Q: The target is a winged helix-turn-helix domain-containing protein from Enterobacter cloacae: MQYLLDGIVHYNDESRILTDNKREVELSLATSRLLNALIDANNSQVSRTELLEKVWEEHGLVASDNNLNRNISLLRKALLEFSLEDKIETIPKQGFVLHCQCTRVSTTRNSAYEKFKKICSSHR

The starting binder is an antibody Fv: VH: EVKLEESGGGLVQPGGSMKLSCAASGFTFSKYEMDWVRQSPEKGLEWVAEIESKHHNYAIHYAESVKGRFTVSRDDSKSSVYLQMNSLRAEDTGIYYCSGYHLHYWGQGTLVTVSA VL: QVVLTQSPGIMSASPGEKVTITCSASSSVNYVYWFQQKPGTSPKLWIYSTSVLASGVPARFRGSGSGTSYSLTISRMEAEDAATYYCQQSDKYPYTFGGGTKLEIK

Where do they meet?

A: The heavy chain faces target residues Leu80 to Asp86, the light chain faces Leu4, His10 and Asn21, and both reach Gly7 and Lys22. Binder residues carry H: or L: and are numbered sequentially along each chain; unprefixed residues are the target's. The parent is the best design so far. All structures and outcomes are computed, with no experimental confirmation.

Q: Say whether L:Tyr48Leu with L:Ser49Arg raises binding.

A: It doesn't; predicted binding falls sharply. In the parent, framework residue L:Tyr48 rests on Leu4 and Gly7, and L:Ser49 hydrogen-bonds to His10. Arginine may be too bulky there, but the variant has no reliable pose to show it.

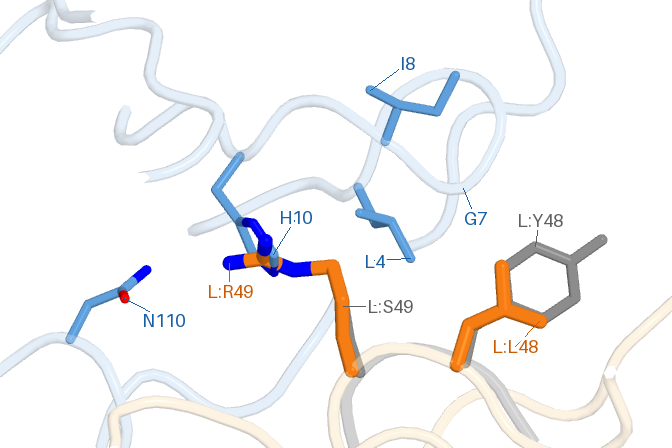
L:Tyr48Leu and L:Ser49Arg, overlaid on the parent's pose near Leu4, Gly7 and His10, with old side chains gray, new ones orange and target residues blue. Each close-up shows one of several predicted models, with close polar atoms joined by dashes; the description keeps to bonds found in a majority of the models.

Q: Do H:Glu52Tyr and L:Tyr31Leu make the binder stickier?

A: No, much less sticky in the prediction, with no dependable pose. H:Glu52 loses the charge that pairs with Arg23, and leucine cannot reproduce L:Tyr31's hydrogen bond to Asn21. Either could matter.

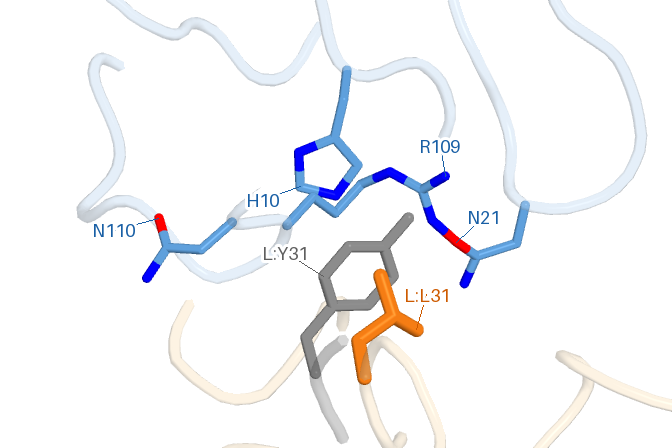
L:Tyr31Leu near His10 and Asn21.

Q: True or false: the H:His55Tyr variant binds less tightly than the parent.

A: True, it is predicted to bind less tightly. This CDR-H2 histidine lies against Leu80 and Glu81 and hydrogen-bonds to the glutamate. Tyrosine keeps no stable contact, suggesting the larger ring fits poorly.

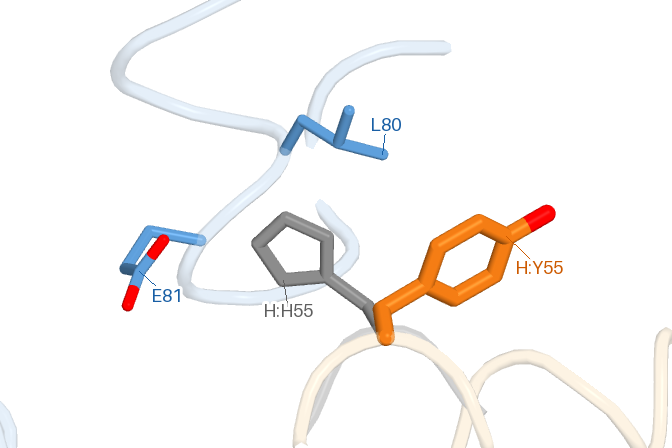
H:His55Tyr beside Leu80 and Glu81.

Q: Say whether L:Val29Ala, L:Tyr31Asp and L:Tyr95Leu together raise binding.

A: They don't; computed binding drops steeply, and the pose is uncertain. Aspartate replaces the ring lying on His10 and Asn21. L:Val29 has no lasting target contact and L:Tyr95 only grazes Lys22, though both may support their loops.

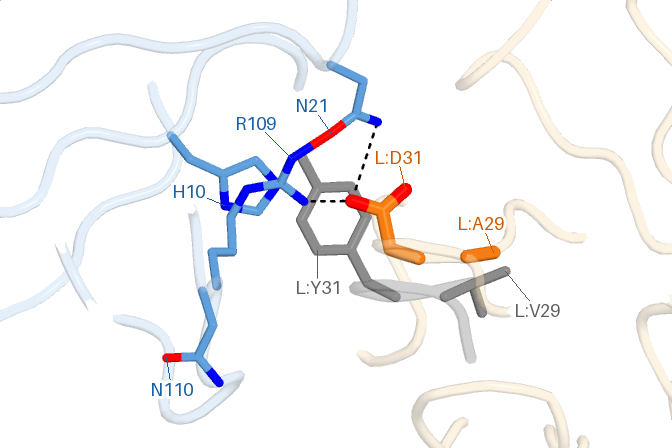
L:Tyr31Asp and L:Val29Ala, with His10 and Asn21.

Q: Do H:Tyr101Asp, L:Tyr48Trp and L:Val52Leu make it stickier?

A: No, far less sticky as modelled, without a trustworthy pose. H:Tyr101 in CDR-H3 bonds to Asp6 and covers Ile8, so aspartate may bring like charges together. The larger light-chain residues could also crowd Leu4.

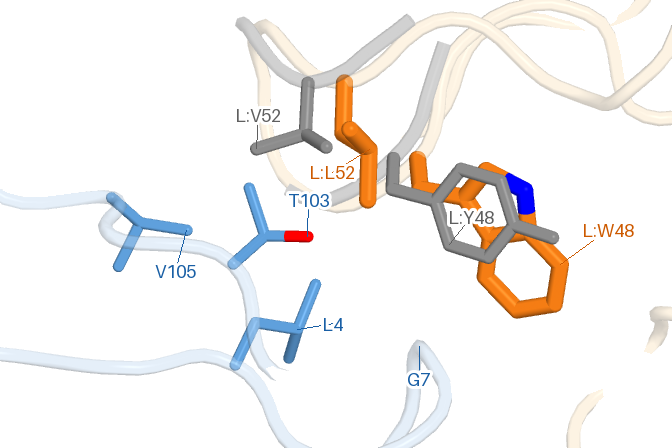
L:Tyr48Trp and L:Val52Leu near Leu4, Gly7 and Thr103.

Q: True or false: the L:Ser90Thr variant binds less tightly.

A: False; predicted binding is roughly equal, and the parent stays. This CDR-L3 position goes from no steady contact to brushing Asn21, while H:Tyr101 loses its bond to Asp6.

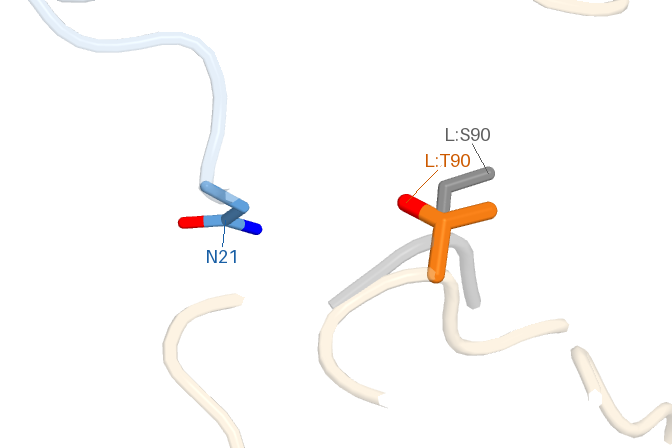
L:Ser90Thr near Asn21.

Q: Say whether L:Asn30Arg, L:Tyr31Phe and L:Asp91Ser raise binding.

A: They don't; they lower predicted binding. All three original side chains hydrogen-bond to Asn21. Arginine bonds to its backbone and forms a salt bridge with Glu24, but phenylalanine only packs and serine hardly reaches. The thinner network around Asn21 may outweigh the new bridge.

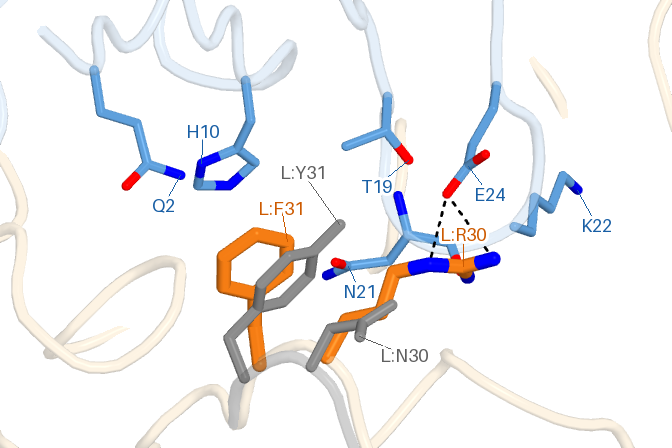
L:Tyr31Phe and L:Asn30Arg near His10, Asn21 and Glu24, with the parent overlaid on the new pose.

Q: Do L:Tyr31Gln and L:Tyr48Leu make it stickier?

A: Yes, stickier by prediction, and this becomes the parent. Glutamine stays against His10 but releases Asn21, while leucine covers Leu4 and Gly7 as tyrosine did. These contacts don't explain the gain. Leucine's tolerance here does cast suspicion on its earlier partner, L:Ser49Arg.

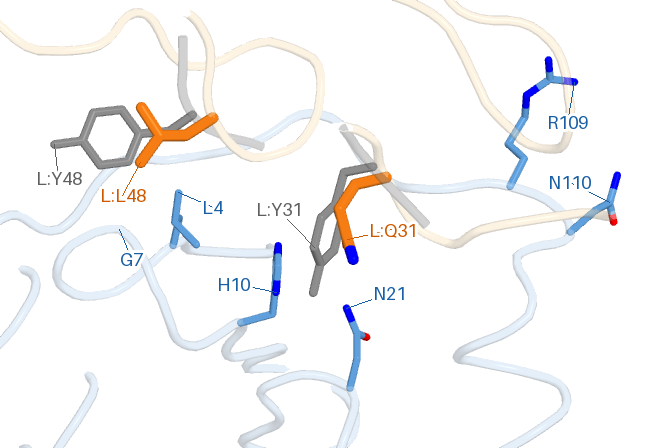
L:Tyr31Gln and L:Tyr48Leu with Leu4, Gly7, His10 and Asn21.

Q: True or false: adding H:Thr28Asp and L:Gln31Tyr loosens binding.

A: False; computed binding is about level, so neither is kept. Tyrosine regains packing on Asn21, without the hydrogen bond. Neither residue at H:28 engages the target steadily.

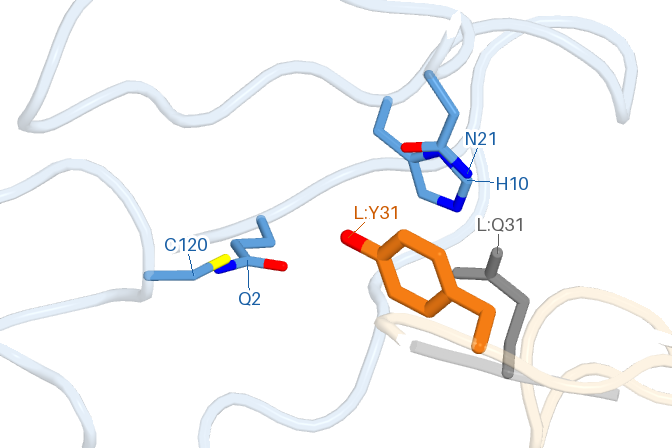
L:Gln31Tyr beside His10 and Asn21.

Q: Say whether H:His55Tyr with L:Gln31Tyr raises binding.

A: It doesn't; predicted binding is much lower. L:Tyr31 lies on His10 as glutamine does, but H:Tyr55 abandons Leu80 and Glu81 and merely skims Ser83. Neighboring H:His56 also stops packing on Glu81. H:His55Tyr, already costly alone, is the likelier cause.

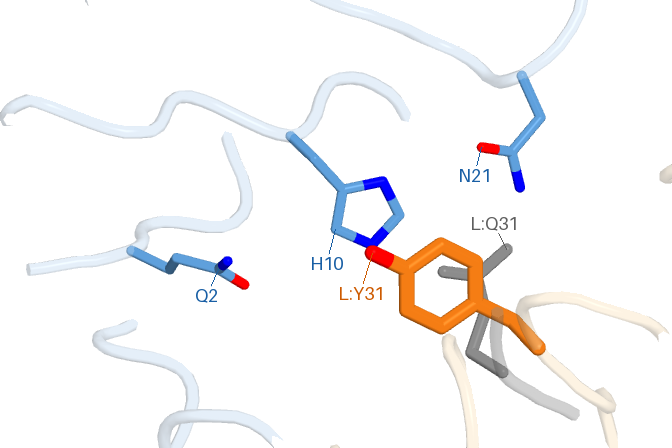
L:Gln31Tyr with Gln2, His10 and Asn21.

Q: Do L:Gln31His and L:Val52Ser make it stickier?

A: No, less sticky in the model. Histidine adds a hydrogen bond to His10, but serine in CDR-L2 scarcely reaches Leu4 and Thr103, where valine sits snugly. Lost nonpolar contact plausibly costs more than the bond returns.

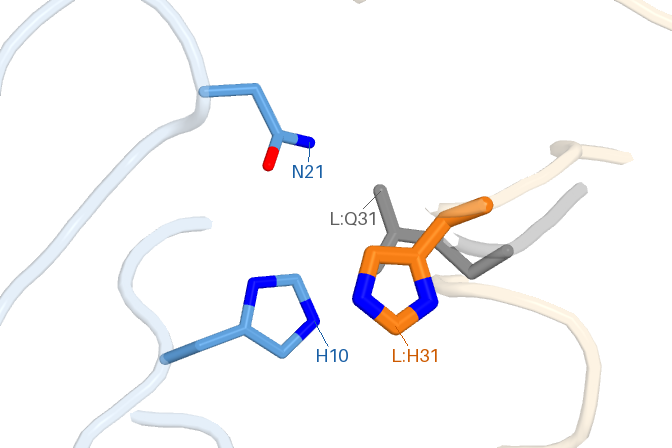
L:Gln31His beside His10 and Asn21.

Q: True or false: the variant with H:Thr28Asp, L:Leu48Tyr and L:Ser90Thr binds less tightly.

A: False; predicted binding is much the same, and the parent stands. Tyrosine takes over leucine's packing on Leu4 and Gly7, and the other new residues make no steady contact. Either side chain seems acceptable at L:48.

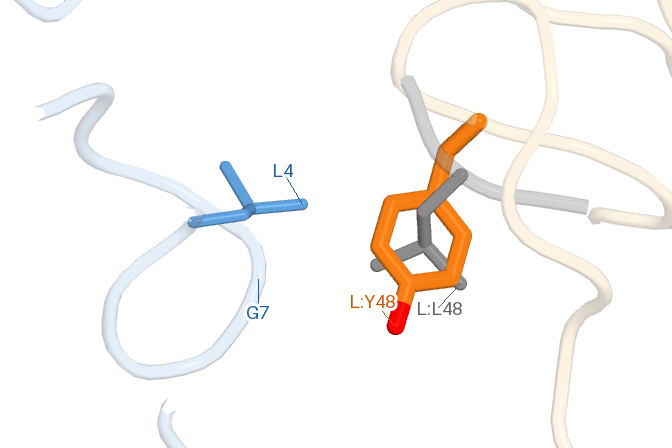
L:Leu48Tyr against Leu4 and Gly7.

Q: Say whether H:Glu33Phe, H:His102Tyr and L:Ser90Thr raise binding.

A: They do in the prediction, and all carry forward. H:Tyr102 keeps histidine's contact with Ile8 and extends to Asp20, packing and hydrogen-bonding there. H:Phe33 trades the parent's salt bridge to Lys22 for packing against it, while H:Glu52 picks up that charge. L:Thr90, like serine, only brushes Asn21. The heavy-chain mutations probably matter more, but neither is tested alone.

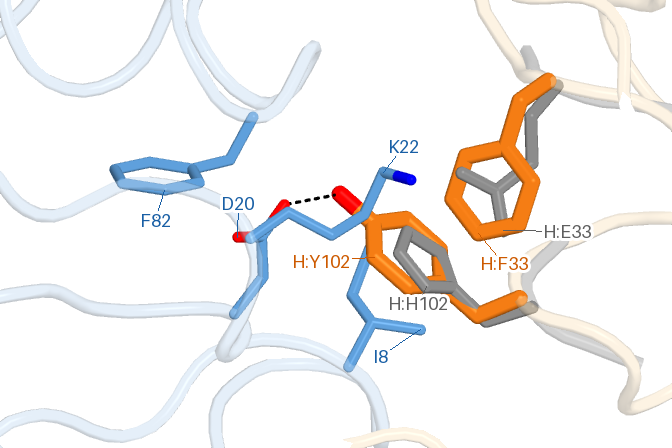
H:His102Tyr and H:Glu33Phe with Ile8, Asp20 and Lys22.

Q: Does H:Ser53Arg make it stickier?

A: Yes, stickier as computed, giving a new parent. Serine in CDR-H2 has no stable contact. Arginine hydrogen-bonds to the Leu80 and Glu81 backbone and to Ser83, which it also lies against. A long, positive donor likely suits the carbonyls exposed at this helix end.

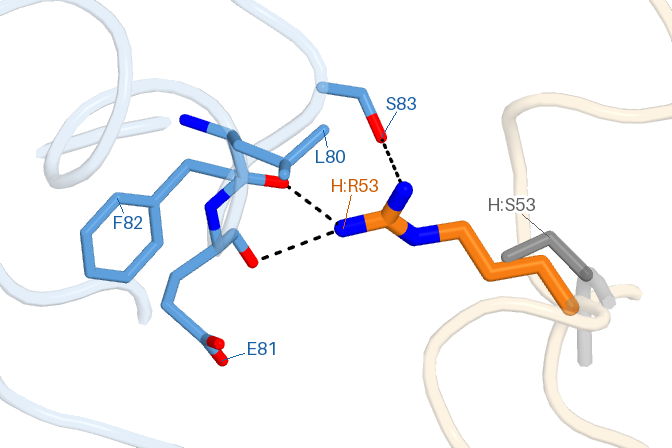
H:Ser53Arg with Leu80, Glu81 and Ser83.

Q: True or false: H:Tyr32Arg with H:Tyr101His loosens binding.

A: True, the predicted hold is looser. Arginine only glances off Ser83, where tyrosine packs. Histidine keeps Ile8 but loses the bond to the Asp6 backbone. H:Phe33 also leaves Lys22, so the cost may be spread out.

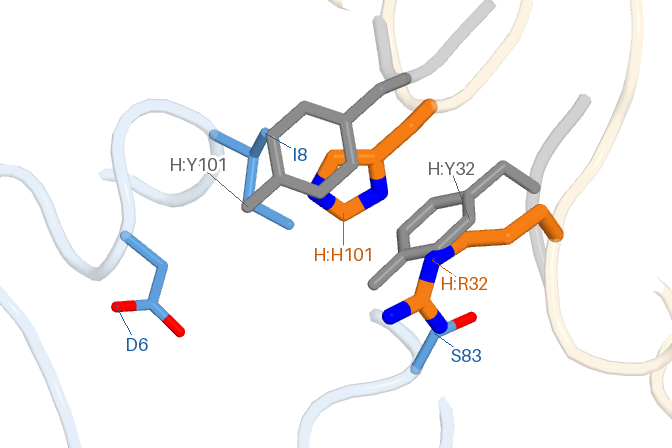
H:Tyr101His and H:Tyr32Arg near Asp6, Ile8 and Ser83.

Q: Say whether H:Arg53Thr raises binding.

A: It doesn't; predicted binding falls a long way. Threonine keeps none of arginine's contacts with Leu80, Glu81 and Ser83. Like serine, it appears too short to reach.

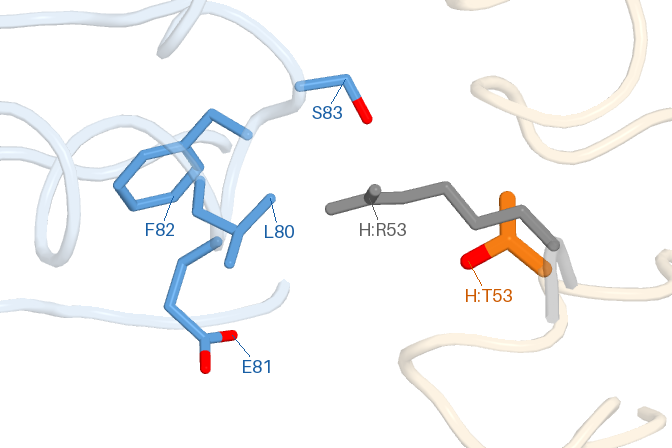
H:Arg53Thr near Leu80, Glu81 and Ser83.

Q: Which design is best overall?

A: The one carrying H:Glu33Phe, H:Ser53Arg, H:His102Tyr, L:Tyr31Gln, L:Tyr48Leu and L:Ser90Thr. Its interface is confidently modelled, and it is predicted to bind far better than the start: VH: EVKLEESGGGLVQPGGSMKLSCAASGFTFSKYFMDWVRQSPEKGLEWVAEIERKHHNYAIHYAESVKGRFTVSRDDSKSSVYLQMNSLRAEDTGIYYCSGYYLHYWGQGTLVTVSA VL: QVVLTQSPGIMSASPGEKVTITCSASSSVNQVYWFQQKPGTSPKLWILSTSVLASGVPARFRGSGSGTSYSLTISRMEAEDAATYYCQQTDKYPYTFGGGTKLEIK

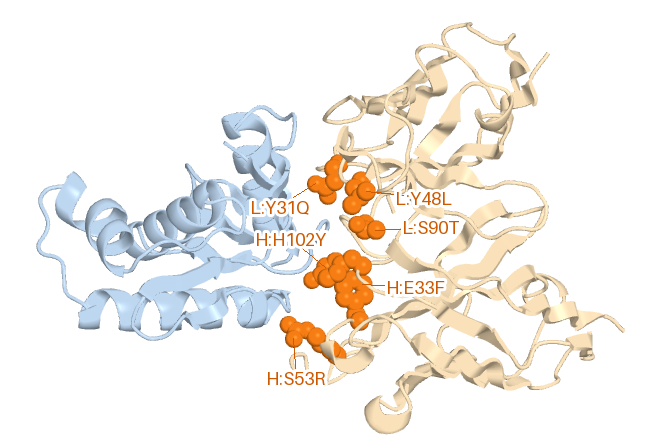
The final complex, with the target pale blue, the binder pale orange and side chains that differ from the start as orange spheres.

Q: What does this target want from a binder?

A: The predictions most clearly favor arginine at H:53 and histidine at H:55, both hydrogen-bonding at the Leu80–Glu81 helix end. Nearby, the best design keeps H:Tyr32 on Ser83 and H:Lys31 paired with Glu85 and Asp86.

Other preferences rest on combined mutations or retained contacts. Lys22 and Arg23 suit the acids H:Glu50 and H:Glu52, with H:Phe33 against the lysine. Tyrosines at H:101 and H:102 cover Ile8 while bonding to Asp6 and Asp20. Leu4 takes nonpolar packing from L:Val52 and leucine or tyrosine at L:48, while His10 and Asn21 take compact polar partners at L:49, L:30 and L:91.

The predictions disfavor threonine or serine at H:53 and tyrosine at H:55. More tentatively, they argue against bulk at L:49, serine at L:52, an acid at H:101, and stripping several hydrogen bonds from Asn21 at once.